Q: Which surface of the target does the binder cover? The target is a HEAT repeat domain-containing protein from Chloroflexota, possibly just one domain of it, and the binder is a 66-residue minibinder.

Target sequence: MAGWPVDGLEVSPVARESVASQFWQAVSEGDDSRAEALVAQLGAEDVPSLTEQLRSTQPDIRWWAARALAQVGDARAVSGLAGALADPEVAVRAVAVRALAQLSSRCPDPVRTCLPAMAALLRDPDGLVRQAAADALALCGEDAVPLLAEILARGSAPERSRAAYALRKMACLPAAVVLYRYLDDENLLVRTHAYEGLDDLGYLENTLLLP

Starting binder: SEKEGAKRRLKRAIKWLIESIKKAIKDYFGSNKDKGDDETQKRYESILNEHIKELEKYIKEEEKEE

Modelled complex:
């Protein structure tokens, strides 16, 4: 019985240590499929090292750190992911904003403090990041509604349009209550998102909503 | 090259964002026994699938620039 734990310890403590080493080896080799498969085997003990790698000089390492933290991260990762929202790489900003949203159910208070930084990405120069930010805010759920309502009321036209889009994609009653106020907005995209958001939920079927 | 590395990371990000949306759809309908009628479910799926199509356009456009 060589190498078998005696008192109900984890079946493979050595495999757990080697999982992180295998993950970074797959990353260094450009083996995306293997790196992705190994993310599922990372655990809470890997969060501090993954968080440190968000500051790597290598963009691939920063990307994979943010991707992995989306799955295994906790409150310890939130400030590092918030920093990655300013990353020079489009792909890293997009992954970081999504990763924060995925942590919102597990550590809502730390992520809530990041909502303004996430919303700032609604005016990112890259359309993928703007889209990822809108989807991330929608995934954060009702915590994001007051901020999105504020942006819809006072933001620039592109920000207002993206906030309305995020509220539509959130598909919940508090978001619909906000959108209801903008059915006659002068901005075509804001009106369109407001109308479609209410229609998606069936709130327009028995309502006479006139311009 | 730096451009090729950035394009690879962009494709990877888009693929992961798409998979995340698909998972959210699966989790929502898998955990919700009172998910309403078939029409309500189709409305939610349509919203999310439209977003997936937008992300897929980014992937195709990046591949053409290679």
């Amino acid at each position: 019985m060589a190498g078998w734990p005696v008192d109900g310890l984890e079946v493979s403590p050595v495999a757990r240590e080697s999982v992180a080493s295998q993950f970074w080896q797959a990353v260094s080799e450009g083996d995306d499929s293997r790196a992705e498969a190994l993310v599922a085997q990372l655990g809470a003990e890997d969060v501090p090292s993954l968080t440190e790698q968000l500051r790597s000089t290598q963009p691939d390492i920063r990307w994979w750190a943010a991707r992995a933290l989306a799955q295994v991260g906790d409150a310890r990762a939130v400030s590092g992911l918030a920093g990655a929202l300013a990353d020079p790489e489009v792909a890293v900003r997009a992954v970081a904003v999504r990763a924060l949203a995925q942590l919102s159910s597990r550590c809502p208070d730390p992520v809530r403090t990041c909502l303004p930084a996430m919303a700032a990405l609604l005016r990112d120069p890259d359309g993928l990041v703007r889209q990822a930010a809108a989807d991330a805010l929608a995934l954060c759920g009702e915590d994001a509604v007051p901020l999105l309502a504020e942006i819809l009321a006072r933001g620039s036209a592109p920000e207002r349009s993206r906030a309305a889009y995020a509220l539509r994609k959130m598909a919940c009653l508090p978001a619909a209550v906000v959108l209801y106020r903008y059915l006659d907005d002068e901005n075509l995209l804001v009106r369109t998102h407001a109308y479609e958001g209410l229609d998606d939920l069936g709130y327009l079927e028995n309502t006479l909503l006139l311009p | 090259s730096e451009k090729e590395g950035a394009k690879r990371r962009l494709k990877r990000a888009i693929k992961w964002l798409i998979e995340s949306i698909k998972k959210a759809i699966k989790d929502y309908f898998g955990s919700n026994k009172d998910k309403g009628d078939d029409e309500t479910q189709k409305r939610y799926e349509s919203i999310l699938n439209e977003h997936i199509k937008e992300l897929e356009k980014y992937i195709k456009e990046e591949e053409k620039e290679e």

A: Two binder helices lie across a row of target helices. The first runs from an acidic patch at the target's D32, D60 and E89, past W63, to R98 and Q102. The second faces the target's L128, Q131, D135, K169 and D200. All structures and binding outcomes here come from computation rather than measurement.

Q: Each round mutates the parent sequence, the best design so far. What does I14Y/R43I do?

A: It ranks lower, so the parent stays. The binder's I14 rests against the target's L128, while its R43 lies on D200 and forms a salt bridge with E205. The variant cannot be placed reliably, so extra bulk at 14 and lost charge at 43 are only possible explanations.

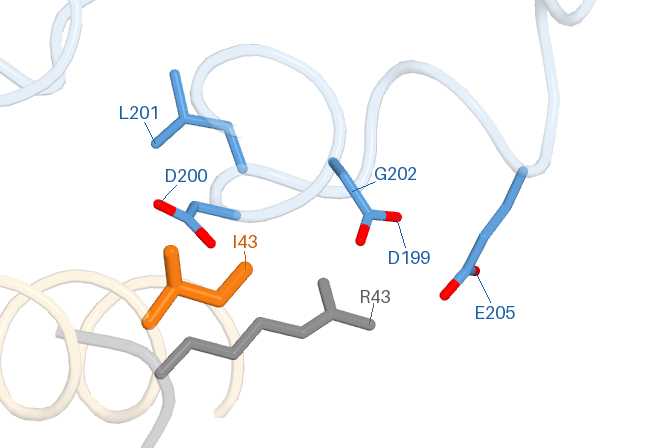
R43I near the target's D199, D200 and E205, with the old side chain in gray, the new one in orange and target residues in blue. Throughout, dashed lines are the polar contacts of just the one model drawn; the text goes by what most predictions agree on, which may be fewer bonds.

Q: What about A6V/R8Y?

A: That is a predicted loss, and neither mutation is kept. The binder's A6 only grazes the target's E89, but R8 pairs with D60. The new binding position is uncertain, though tyrosine lacks the positive charge that suits this acidic patch.

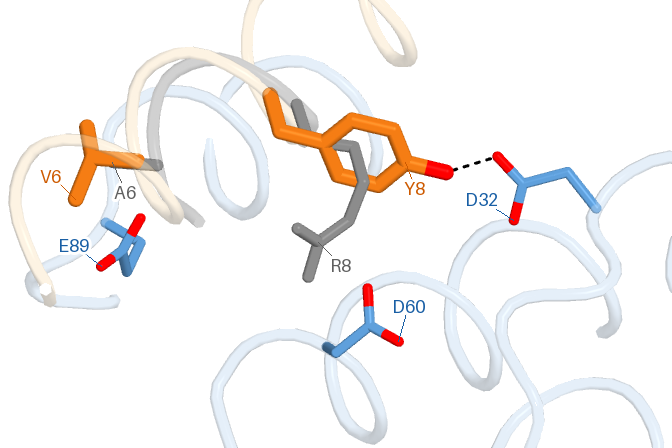
R8Y and A6V beside the target's D32, D60 and E89.

Q: How does W16M/Y44F fare?

A: It underperforms badly in silico and is dropped. The binder's W16 spreads its rings over the target's R67, A70, V95, R98 and Q102, while Y44 sits against A171. No dependable arrangement emerges. A slim methionine probably cannot cover what tryptophan does, although the missing hydroxyl at 44 may also matter.

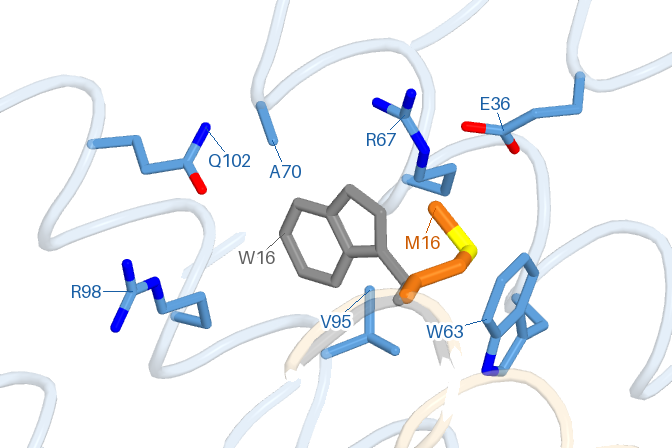
W16M, overlaid on the earlier design's pose, among the target's W63, R67, V95, R98 and Q102.

Q: And I14S/L55K?

A: The pair ranks below the parent sequence and is discarded. The binder's I14 packs against the target's L128, and L55 brushes the same leucine. The variant's contacts are unresolved, but two polar side chains would plausibly give that hydrophobic spot poorer cover.

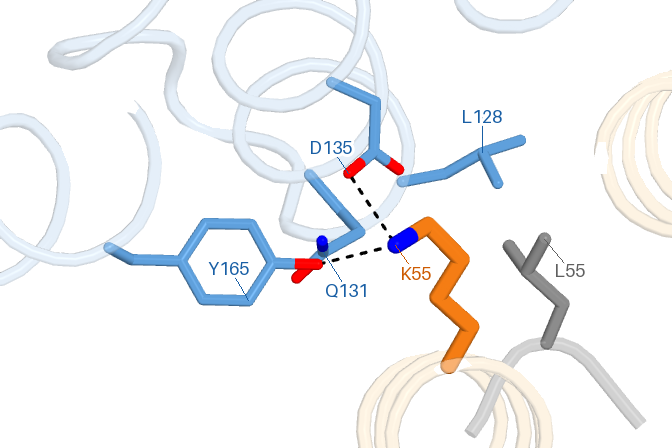
L55K near the target's L128, Q131, D135 and Y165.

Q: What happens with L17D/E19K?

A: The predicted loss is large, so the parent stands. The binder's L17 leans on the target's R98, whereas E19 has no lasting contact. Aspartate might seem a natural partner for arginine, but it is short, costly to bury and unfavorable in helices. That remains an inference, since the modelled complex is unreliable and both residues change.

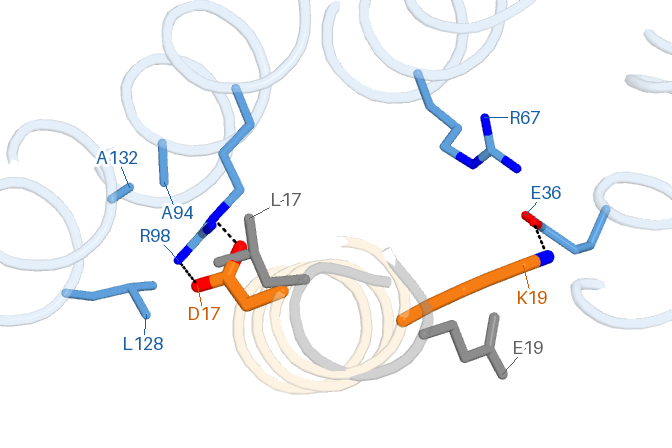
L17D and E19K with the target's R67, A94, R98, L128 and A132.

Q: Where does R9L/R12E rank?

A: Far lower, and it is set aside. The binder's R9 forms salt bridges with the target's D60 and E89 and lies against P59. R12 bridges to D32 and D60 while resting on W63 and W64. The variant finds no clear placement, plausibly because it removes both positive charges and brings a negative one to an acidic surface.

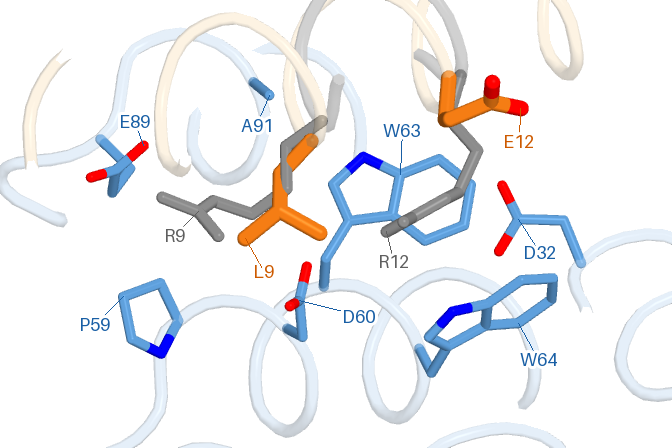
R9L and R12E, overlaid on the earlier design's pose, by the target's D32, D60, W63, W64 and E89.

Q: What comes of W16F/H51T?

A: Another large predicted loss leaves the parent unchanged. Phenylalanine is aromatic but smaller than the binder's W16, so it may underfill the site around the target's V95 and R98. The binder's H51, which hydrogen-bonds to Q131 and D135, also shrinks. Without a trustworthy structure, this round cannot separate the effects.

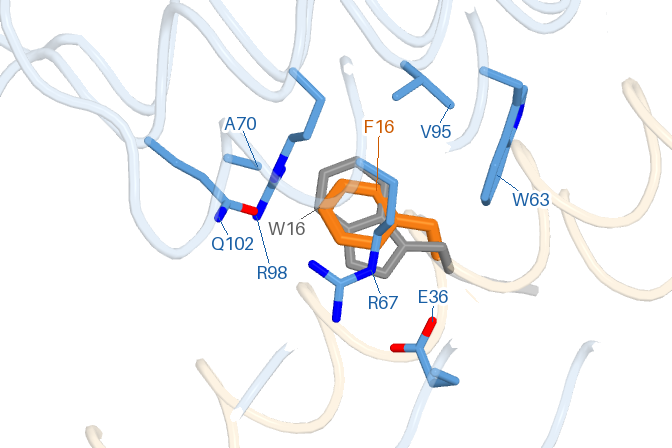
W16F, overlaid on the earlier design's pose, among the target's W63, R67, V95, R98 and Q102.

Q: How about I21E/Y44R?

A: It outperforms the parent sequence in silico and replaces it. The binder's I21 hardly reaches the target's R98, but E21 forms salt bridges with both R98 and K169, despite sitting near the like charge of D135. R44 only skims K169, M170 and A171, giving up the tyrosine's packing, and the binder's R43 loses its bridge to E205. The new charge pairs are the likeliest benefit, though neither mutation is tested alone.

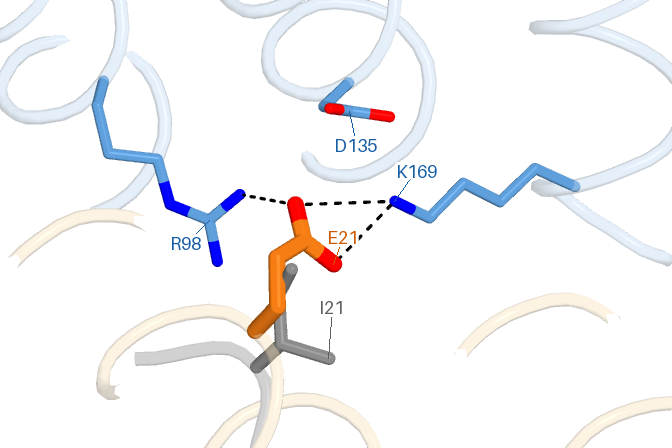
I21E with the target's R98, D135 and K169.

Q: What is the result for R8K/L10I?

A: It ranks about level, and the parent is retained. The binder's K8 loses the arginine's salt bridge with the target's D60 and merely brushes G30 and D32. I10 settles against V90, which leucine only grazes. The changes may offset each other, or both may matter little.

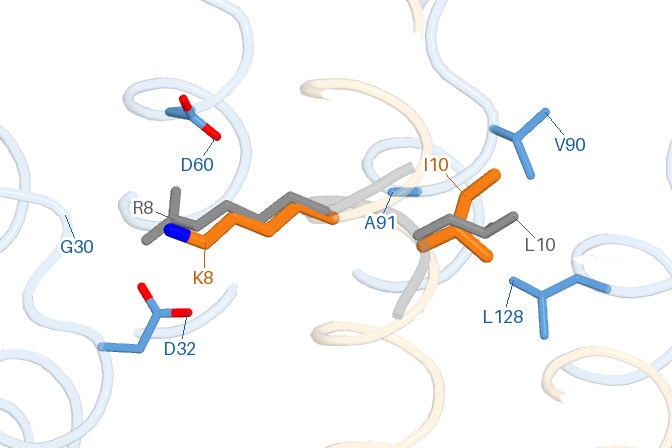
L10I and R8K near the target's D32, D60, V90, A91 and L128.

Q: And E21W/R44Y/I47K/H51K?

A: This set ranks much lower and is not adopted. It removes the binder's E21 salt bridges, I47's packing on the target's R168, and H51's hydrogen bonds to Q131, D135 and Y165. Position 44, in light contact, returns to tyrosine. The resulting complex is poorly defined, but losing an acid and adding lysines near the target's R168 and K169 could be unfavorable.

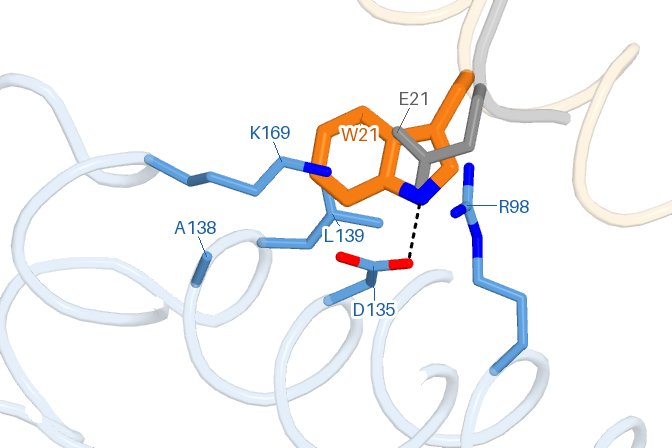
E21W near the target's R98, D135, L139 and K169.

Q: What does E50Q/H51T/E54T/Y58M do?

A: It brings a predicted gain and becomes the parent sequence. The binder's T51 hydrogen-bonds to the target's D135, Y165 and K169, giving up histidine's contact with Q131. That glutamine now packs against T54, where glutamate had no steady partner, and against M58. Methionine keeps the tyrosine's contact with L128 but loses its hydrogen bond to D126. Q50 just reaches R168.

Shedding two acids and repacking around Q131 may help, but the credit is shared. H51T also appears in the earlier loss with W16F, which now points more toward the tryptophan replacement.

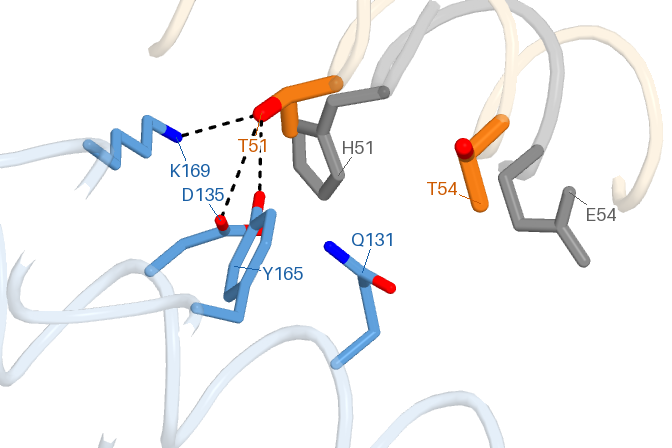
H51T and E54T with the target's Q131, D135, Y165 and K169.

Q: How does L10A/R12E/I14Q/E21R compare?

A: It underperforms by a wide margin in silico and is abandoned. R12E puts an acid by the target's D32 and D60, and E21R puts a base by R98 and K169, so both salt-bridging positions risk repulsion. The binder also loses hydrophobic side chains at 10 and 14, near the target's L128. The prediction settles on no convincing complex, and any of these could contribute.

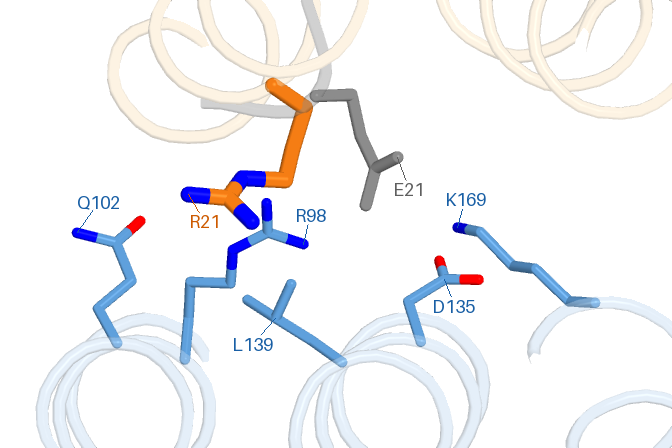
E21R, overlaid on the earlier design's pose, near the target's R98, D135 and K169.

Q: What about L10I/L55Y?

A: The pair ranks higher and is carried forward. Where the binder's L55 only brushes the target's L128 and Q131, Y55 packs against both and against D135, to which it also hydrogen-bonds. I10 again rests on V90, and the binder's L17 shifts from L128 to A132. Tyrosine suits this mixed surface, offering a ring for packing and a hydroxyl for the acid. It probably contributes more, since L10I with R8K brings no gain, but it is not isolated.

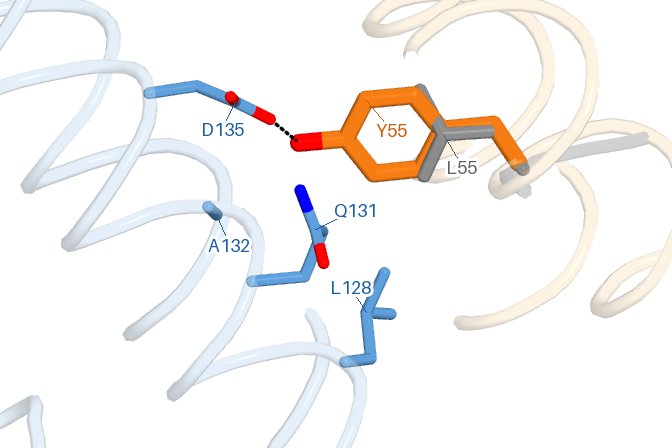
L55Y with the target's L128, Q131, A132 and D135.

Q: What follows from S20E/Y55N?

A: A large predicted loss, so both mutations are dropped. The binder's N55 scarcely reaches the target's Q131, losing the tyrosine's packing and its hydrogen bond to D135. E20 still hydrogen-bonds to Q102 and now packs against it, but the backbone hydrogen bond with R98 disappears. Elsewhere, the binder's L17 leaves A132, K23 approaches the like-charged R67, and I47 gains contact with K169. Losing the ring seems a likely cause, though the larger residue at 20 may share responsibility.

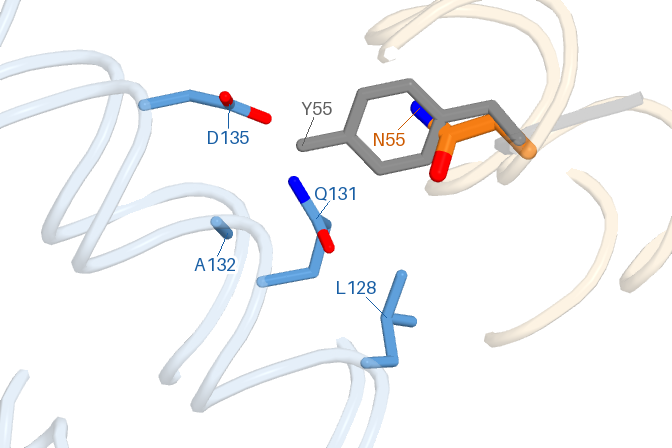
Y55N with the target's L128, Q131, A132 and D135.

Q: And R9E/M58L?

A: It ranks lower, and the parent sequence stays. The binder's E9 faces the target's D60 and E89 with like charge, where arginine forms salt bridges. L58 keeps contact with L128 but loses Q131, while the binder's I10 picks up L128. Repulsion is the most natural reading, with reduced packing at 58 possibly adding to it.

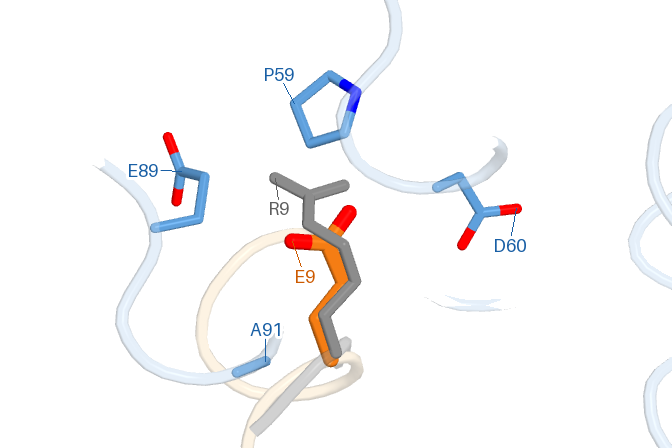
R9E near the target's P59, D60, E89 and A91.

Q: Which design is best overall?

A: The one carrying L10I/I21E/Y44R/E50Q/H51T/E54T/L55Y/Y58M. It ranks far higher than the start, and its interface is predicted with confidence.

Final binder: SEKEGAKRRIKRAIKWLIESEKKAIKDYFGSNKDKGDDETQKRRESILNQTIKTYEKMIKEEEKEE

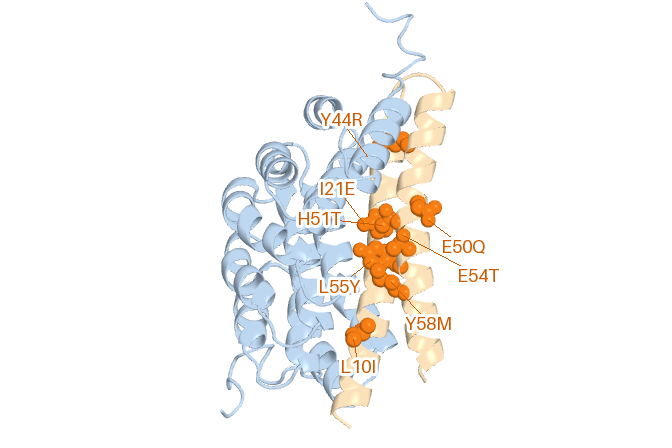
The whole final complex, with the target in pale blue, the binder in pale orange and side chains that differ from the start as orange spheres.

Q: What does this target want from a binder?

A: On the binder's first helix, the predictions favor arginines at 9 and 12 against the target's acidic patch, with position 8 apparently more tolerant. They favor tryptophan at 16 over the target's V95 and R98, and aliphatic residues at 10, 14 and 17 against V90, L128 and A132. A small serine at 20 reaches the target's Q102, and glutamate at 21 pairs with R98 and K169.

On the second helix, the favored design has R43 pairing with the target's D199, I47 and L48 against R168 and K169, and T51 hydrogen-bonding to Y165. The binder's T54, Y55 and M58 gather around the target's Q131, with the tyrosine also covering L128 and bonding to D135.

Because mutations always come in groups, these preferences are inferences. The predictions argue against acids at binder positions 9, 12 and 17, smaller side chains at 16, polar replacements at 14, lysine or asparagine at 55, and a basic or bulky residue in place of the glutamate at 21.